# Fitting a helical minibinder to UPF0178 protein VN12_16755

This site on the bacterial UPF0178 protein VN12_16755 posed a problem of mixed chemistry. A largely helical stretch of alanines and leucines lay among charged and polar residues, so a binder had to cover nonpolar surface without leaving polar groups cut off from water and unpaired.

Target sequence: MNDDTSNTPLQESIAFTIWVDADAAPREVKEIVFRASKRLGLPVRLVANQSIFAPPSGGRVQSIAVASGANMADRYIVDHACPGDLVITADIPLASQLVDREILVLDPRGLILDANNVRSRLAARDLLDAARGAGMEVSGPSPYSAQDKTAFASALDRILTKAMRKKS

Starting minibinder, 82 residues: NLKDELVPLEAYMAAVLRANKDDPDIRELLNQFIYNMDRFNKYAKAPDGSEYNYRMAKKYLKKAEKIVKKAGKLDAKLAAQR

The two are predicted to dock like this:
């Protein structure tokens, strides 16, 4: 129907940036993002409190090391991400700050976070944090699985396909 | 929306736990609440909209509400003892 061809020039006409909260991102998630970045020419910023390996890319994929301290990576992402950007994170408080700014948030297990679901997930996280602070044993997340990897790749592809279509 | 009904219960239980973090009965009620919260979320996340999943989600939400009432009464008793 719509013959939207992405003939975007190769110059710095950047559609949007992919931000990765890299302190907790699984290796598999980073690999998928790197392949998508290479295929589509999309910039990637890996934000962590230490340098993270990035494949050679001529600056398209950059590691950003922020100062040590609580929430420093979160603050950097909030300060620099723009409407239309994509943020990869499992951090629900960070996601809650982003969803009201037209910034897309995708968690490493393939859940797209938005204003509708982020409030519920923040309340659940806060309760479990209170339980841990009280010394109660609460189960941690399950190991990252092949199903999680597939779900993430599928969700990322849908987001990027939709975003690239809007630019043309 | 049944998911929106859980949010204030979670917030309330967090507050009660913070006020009574060492009380074993409060901690047990929180364990029961978390179990029912997990069961609720299992059924509330099911995308097929089946009547069974809706009824089960509502059942576990009501169980969570009863736990909140018990926690509230115990919190009030503990506060009066201080």
């Amino acid at each position: 129907m719509n013959d939207d061809t992405s003939n975007t020039p190769l110059q710095e006409s950047i559609a949007f940036t992919i931000w990765v909260d890299a302190d907790a991102a699984p290796r598999e998630v980073k690999e998928i993002v790197f392949r998508a970045s290479k295929r589509l020419g999309l910039p990637v910023r890996l934000v962590a409190n230490q340098s993270i390996f990035a494949p050679p890319s001529g600056g398209r994929v950059q590691s950003i090391a922020v100062a040590s301290g609580a929430n420093m990576a979160d603050r950097y992402i909030v300060d620099h991400a723009c409407p239309g950007d994509l943020v990869i994170t499992a951090d629900i408080p960070l996601a809650s700050q982003l969803v009201d700014r037209e910034i897309l948030v995708l968690d490493p297990r393939g859940l797209i976070l938005d204003a509708n679901n982020v409030r519920s997930r923040l309340a659940a996280r806060d309760l479990l944090d209170a339980a841990r602070g009280a010394g109660m044993e609460v189960s941690g997340p399950s190991p990252y699985s092949a199903q999680d990897k597939t779900a993430f790749a599928s969700a990322l592809d849908r987001i990027l396909t939709k975003a690239m279509r809007k630019k043309s | 929306n049944l998911k929106d009904e859980l949010v204030p219960l979670e917030a309330y239980m967090a507050a009660v736990l913070r006020a009574n973090k060492d009380d074993p009965d409060i901690r047990e009620l929180l364990n029961q609440f978390i179990y029912n919260m997990d069961r609720f979320n299992k059924y509330a996340k099911a995308p097929d909209g089946s009547e069974y999943n809706y009824r089960m989600a509502k059942k576990y939400l009501k169980k969570a509400e009863k736990i909140v009432k018990k926690a509230g009464k115990l919190d009030a008793k503990l506060a009066a003892q201080r």

All structures and changes in binding were computed, and none was checked by experiment. Each trial edited the current lead, initially the starting design, and edits were carried forward only where stated. Residues numbered above 100 belong to the target, and all others named belong to the binder.

## Trial 1: V7F and A14L

On binder helix 1, Val7 rested against target Ser120, and Ala14 against Leu127. According to the structural model, V7F with A14L greatly decreased binding. No reliable pose emerged. One or both larger side chains may have crowded the target helix.

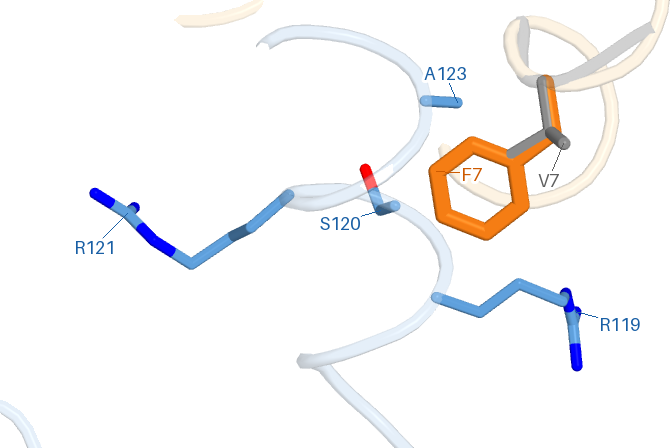
V7F overlaid on the earlier pose, with the old side chain gray, the new one orange and target Arg119, Ser120, Arg121 and Ala123 blue. In every panel, a dashed line is a polar contact in that particular model; the description keeps to bonds found in a majority of the models.

## Trial 2: L17E and K21A

Leu17 on helix 1 lay against target Ala130, Ala131, Ala134 and Met136, while loop residue Lys21 touched Ala134. L17E with K21A appeared highly detrimental to predicted binding. The binder could not be placed with confidence. Burying a carboxylate in a nonpolar patch was a plausible cause, although neither edit was tested alone.

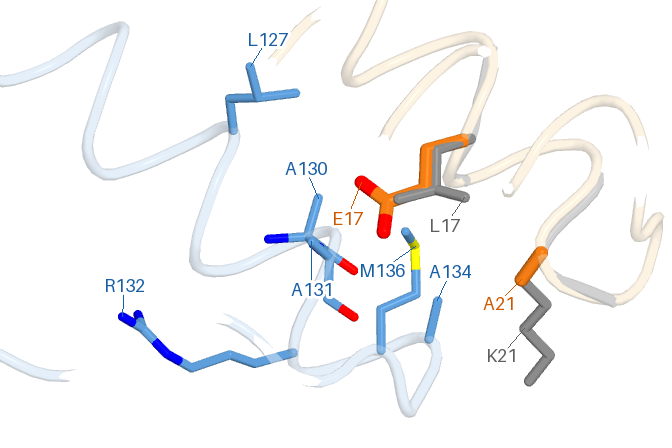
L17E and K21A overlaid on the earlier pose, near target Ala130, Ala131, Ala134 and Met136.

## Trial 3: E10W and R27W

Glu10 on helix 1 contacted target Ala123, Ala124 and Leu127. Arg27 on helix 2 hydrogen-bonded to the Ala134 backbone and touched Met136. With both changed to tryptophan, binding was expected to fall far below the current lead's. The pose was uncertain, perhaps because the bulky rings lacked room.

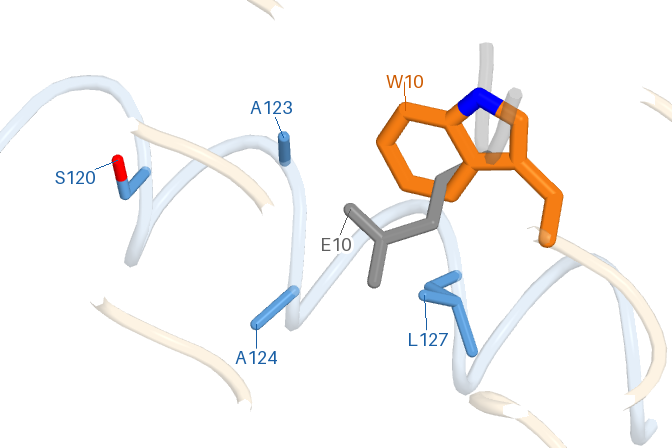
E10W beside target Ser120, Ala123, Ala124 and Leu127.

## Trial 4: E10K and I34A

Glu10 lay over target Ala123, Ala124 and Leu127, while Ile34 on helix 2 grazed Leu127, Leu128 and Val138. With E10K and I34A, the model suggested, binding would be severely compromised. It gave no dependable arrangement, leaving both charge reversal and lost nonpolar bulk as possible causes.

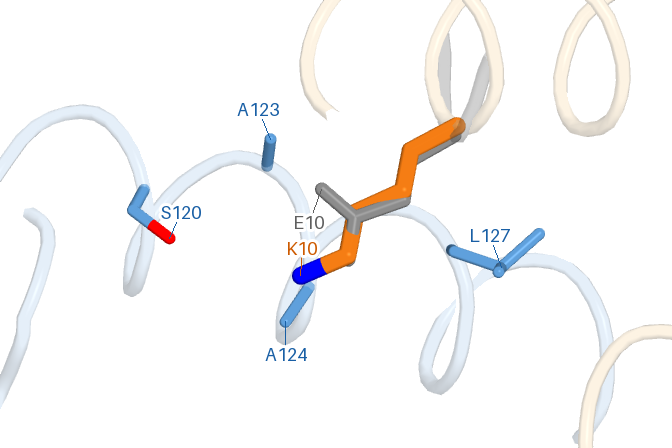
E10K overlaid on the earlier pose, near target Ala123, Ala124 and Leu127.

## Trial 5: D4Q and R27I

Asp4 on helix 1 formed a salt bridge with target Arg119, and Arg27 bonded to the Ala134 backbone. The predicted consequence of D4Q with R27I was greatly weakened binding. The complex was left unresolved, possibly because polar links at both ends of the site were removed together.

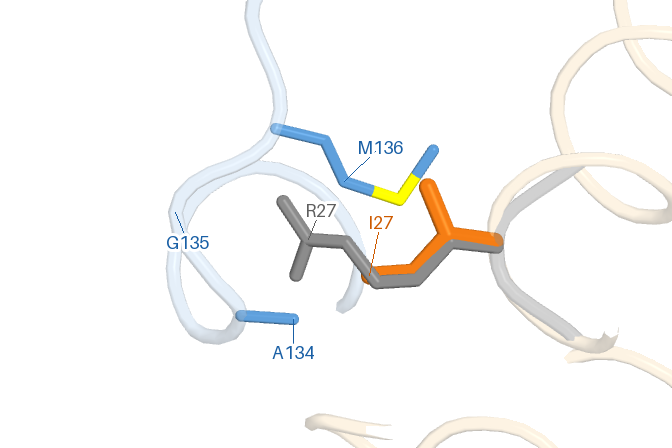
R27I overlaid on the earlier pose, near target Ala134, Gly135 and Met136.

## Trial 6: K21P and K45E

Lys21 touched target Ala134, while Lys45 on helix 2 had no lasting partner. With K21P and K45E, the binder was predicted to bind far more tightly, and this variant became the current lead.

Glu45 formed a salt bridge with Arg121 and contacted Leu111, whereas Pro21 only brushed Ala134. Elsewhere, Lys3 met Asn117, Met37 met Ala124, and Glu10 hydrogen-bonded to Ser120. Offering arginine an opposite charge probably helped, though proline may also have stiffened the loop.

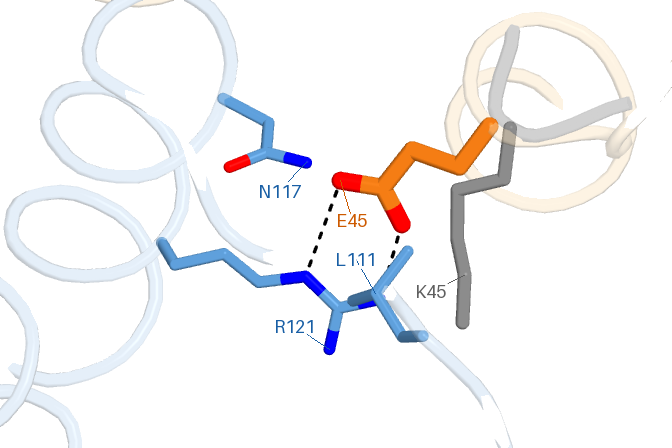
K45E near target Leu111, Asn117 and Arg121, with the old binder overlaid on the new pose.

## Trial 7: E45M

Glu45 paired with target Arg121 and touched Leu111. According to the model, E45M decreased binding. Methionine lay against Arg121 but lost both the salt bridge and the Leu111 contact, suggesting that side-chain length could not substitute for charge.

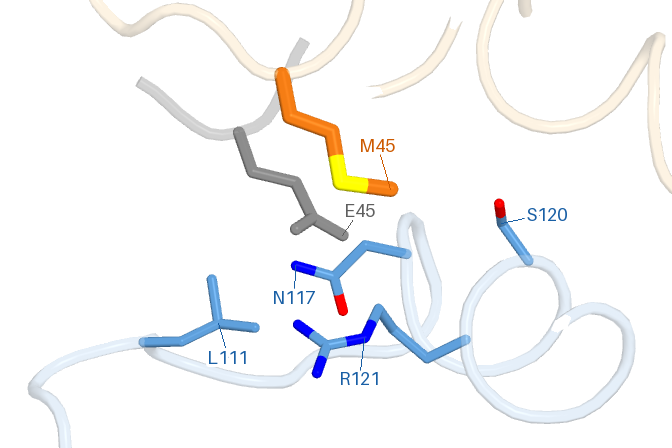
E45M beside target Leu111, Asn117, Ser120 and Arg121.

## Trial 8: E10F

Glu10 bonded to target Ser120 and contacted Ala123 and Ala124. E10F appeared detrimental to computed binding. The ring kept both alanines and reached Leu127, but gave up the hydrogen bond. Binder Leu6, Met13 and Arg27 gained contacts while Ala14, Arg18 and Met37 lost some, so its bulk may have shifted the interface.

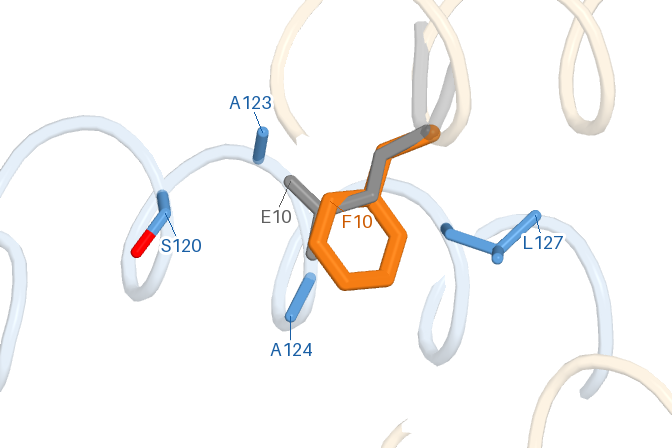
E10F beside target Ser120, Ala123, Ala124 and Leu127.

## Trial 9: N31H

Asn31 on helix 2 skimmed target Met136. With N31H, binding was expected to stay about level, and the edit was not kept. Histidine settled against Met136 while Leu30 lost Ala131, perhaps an even exchange.

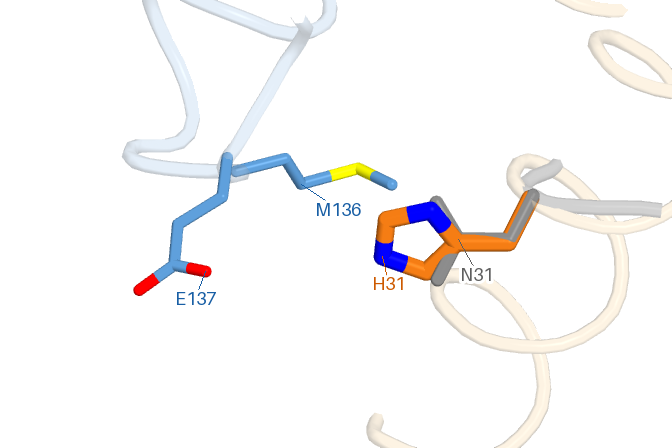
N31H beside target Met136 and Glu137.

## Trial 10: N41Y

Asn41 on helix 2 scarcely reached target Ser120. The model indicated that N41Y would improve binding, and the edit joined the current lead.

Tyrosine hydrogen-bonded to the backbone and side chain of Ser120 and lay across Ser120, Arg121 and Ala124. Asn1 gained a bond to the Asn116 backbone and Glu45 one to Asn117, while Glu10 lost its bond to Ser120. A ring tipped with a hydroxyl probably suited this partly polar surface by supplying reach, packing and hydrogen bonding together.

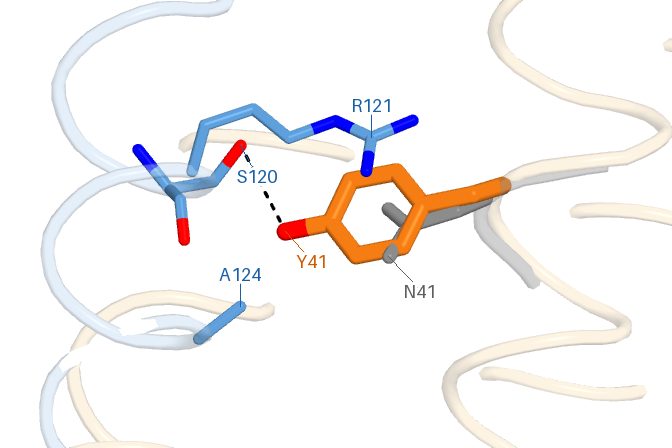
N41Y beside target Ser120, Arg121 and Ala124.

## Trial 11: L17P and E45K

Leu17 covered target Ala130, Ala131, Ala134 and Met136, and Glu45 engaged Leu111, Asn117 and Arg121. The computed consequence of L17P with E45K was much weaker binding. No trustworthy pose remained. Proline could have disrupted helix 1, and lysine could have repelled Arg121.

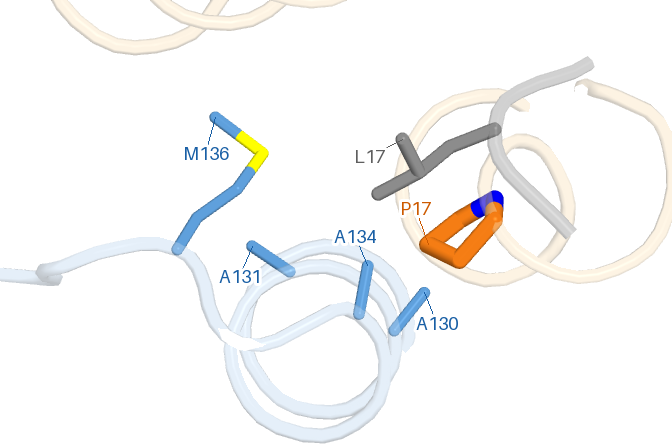
L17P overlaid on the earlier pose, near target Ala130, Ala131, Ala134 and Met136.

## Trial 12: N1T and F33E

Terminal Asn1 bonded to the backbone of target Asn116, and Phe33 on helix 2 rested on Leu127. With N1T and F33E, the binder was predicted to bind more loosely. Neither new residue held a steady contact, although Pro21 moved against Ala134. The lost bond, the reduced cover over Leu127 or both may have been responsible.

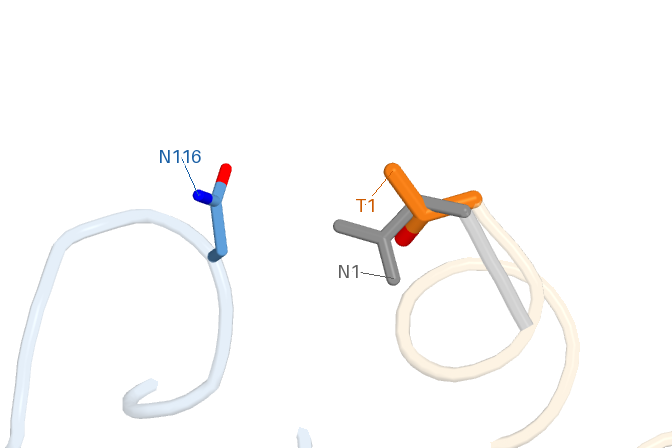
N1T beside target Asn116.

## Trial 13: D4S and V7R

Asp4 paired with target Arg119, and Val7 touched Arg119 and Ser120. According to the model, D4S with V7R sharply decreased binding. Ser4 merely grazed Asn116. Arg7 hydrogen-bonded to Asn116 and Ser120, but Asn1 and Tyr41 lost contacts. The new bonds apparently could not offset removing a salt bridge and setting a positive charge against Arg119.

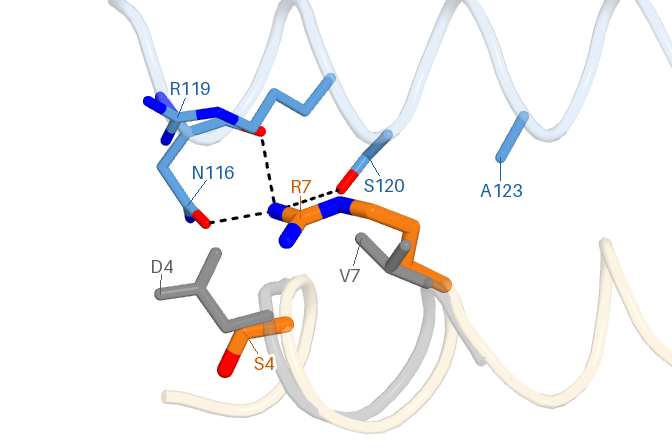
V7R and D4S beside target Asn116, Arg119, Ser120 and Ala123.

## Trial 14: L30Y

Leu30 on helix 2 sat among target Leu127, Ala131 and Met136. L30Y appeared harmful to modelled binding. Tyrosine kept those partners and bonded to the Leu127 backbone, but Leu17 lost Ala131, and Asn1 and Glu45 lost hydrogen bonds. The larger ring may have nudged the binder out of position.

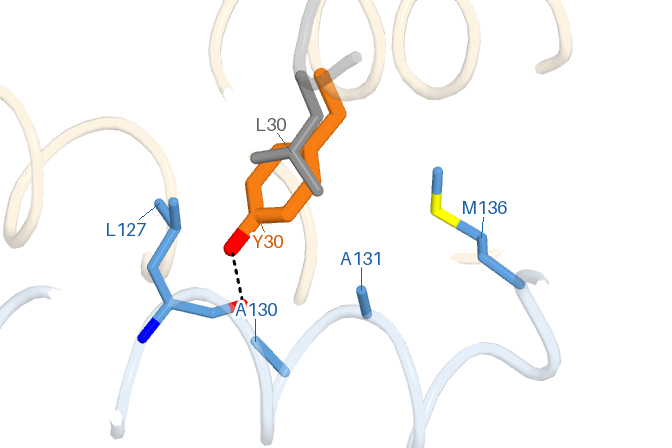
L30Y beside target Leu127, Ala130, Ala131 and Met136.

## Trial 15: R18Y and Y41Q

Arg18 on helix 1 held target Asp126 through a salt bridge and a backbone hydrogen bond, and touched Ala130. Tyr41 spanned Ser120, Arg121 and Ala124. With R18Y and Y41Q, binding was expected to drop steeply. Tyr18 found no stable partner, and Gln41 only skimmed the surface that tyrosine had covered. Either loss could have contributed.

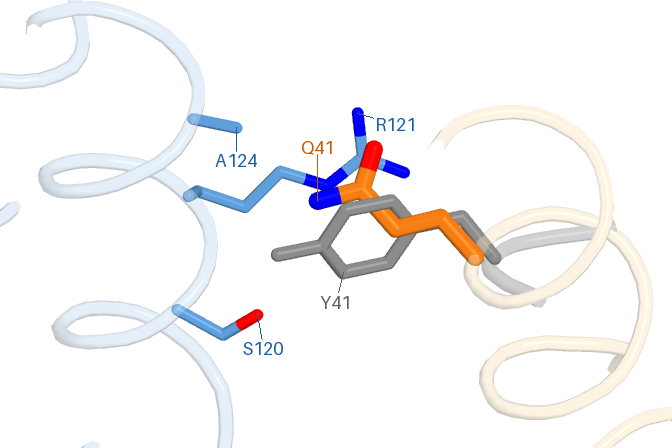
Y41Q beside target Ser120, Arg121 and Ala124.

## Trial 16: E10L and R18K

Glu10 contacted target Ala123 and Ala124, and Arg18 held Asp126. The model suggested that E10L with R18K would leave binding essentially untouched, and neither was kept. Leu10 added Leu127 and Arg27 bonded to the Gly135 backbone, while Lys18 lost Asp126. Either the gains balanced the loss, or that salt bridge mattered little.

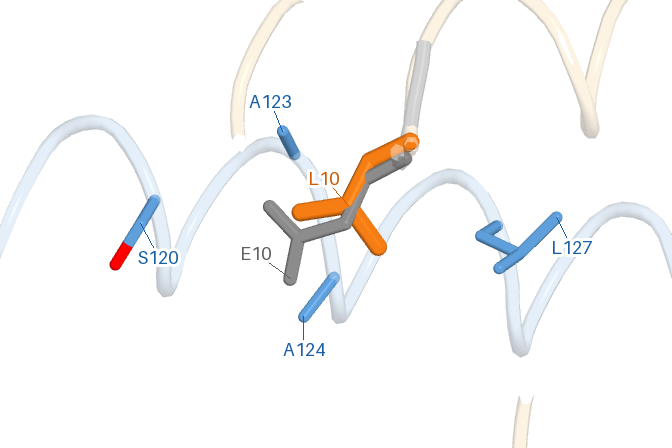
E10L beside target Ser120, Ala123, Ala124 and Leu127.

## Trial 17: L30I

Leu30 touched target Leu127, Ala131 and Met136. The predicted consequence of L30I was roughly preserved binding, and leucine stayed. Isoleucine lost Ala131, and Met37 lost Leu127, but similar nonpolar bulk against Leu127 and Met136 seemed sufficient.

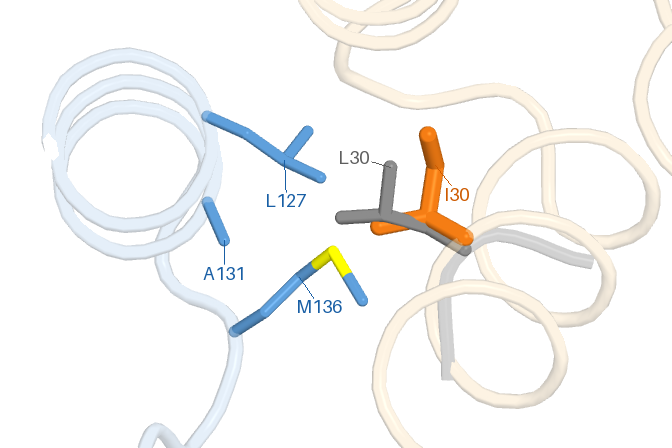
L30I beside target Leu127, Ala131 and Met136.

## Trial 18: E45N

Glu45 touched target Leu111, bonded to Asn117 and paired with Arg121. With E45N, the binder was predicted to bind far more loosely. Asparagine retained only Leu111, while Tyr41 lost Arg121 and Asn1 lost Asn116. As with methionine, the missing negative charge was the likely cause, perhaps compounded by shorter reach.

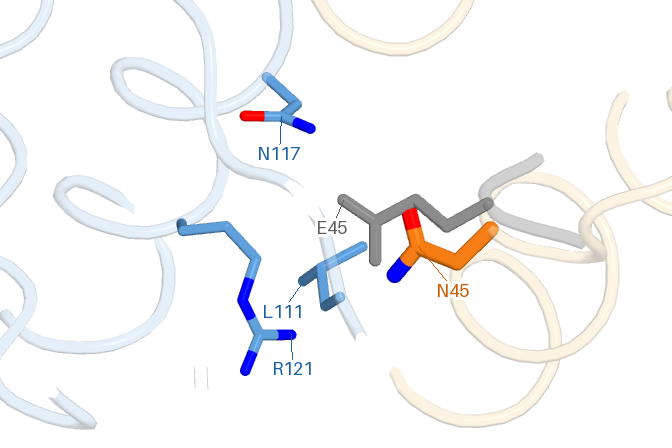
E45N beside target Leu111, Asn117 and Arg121.

## The design with K21P, N41Y and K45E

The best design overall came from trial 10 and was predicted to bind far better than the start, with a confidently modelled interface.

Final sequence: NLKDELVPLEAYMAAVLRANPDDPDIRELLNQFIYNMDRFYKYAEAPDGSEYNYRMAKKYLKKAEKIVKKAGKLDAKLAAQR

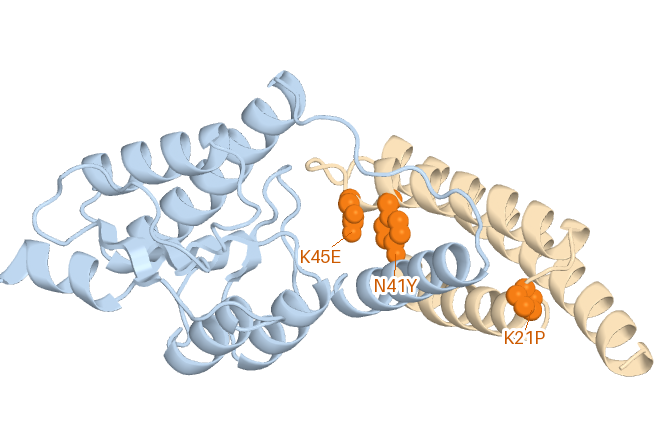
The final complex, with the target pale blue, the binder pale orange and the side chains changed by K21P, N41Y and K45E as orange spheres.

## What this target wants

The predictions most clearly favored glutamate at binder position 45, facing target Arg121, and tyrosine at 41, over Ser120. Pro21 accompanied them, but its contribution was never isolated.

Binder Ala14, Leu17, Leu30 and Phe33 covered the target's nonpolar face from Leu127 to Met136, with isoleucine tolerated at 30. Compact Val7 lay against Ser120, while Asp4, Arg18 and Arg27 supplied polar links to Arg119, Asp126 and the Ala134 backbone. Apart from position 30, these were tested only in paired edits, so their individual importance remained uncertain.

The predictions disfavored aromatic rings at 10 and 30, neutral replacements at 45, and combinations that put charge on the nonpolar face or proline within helix 1. They also gave little reward for new contacts that came at the expense of existing ones.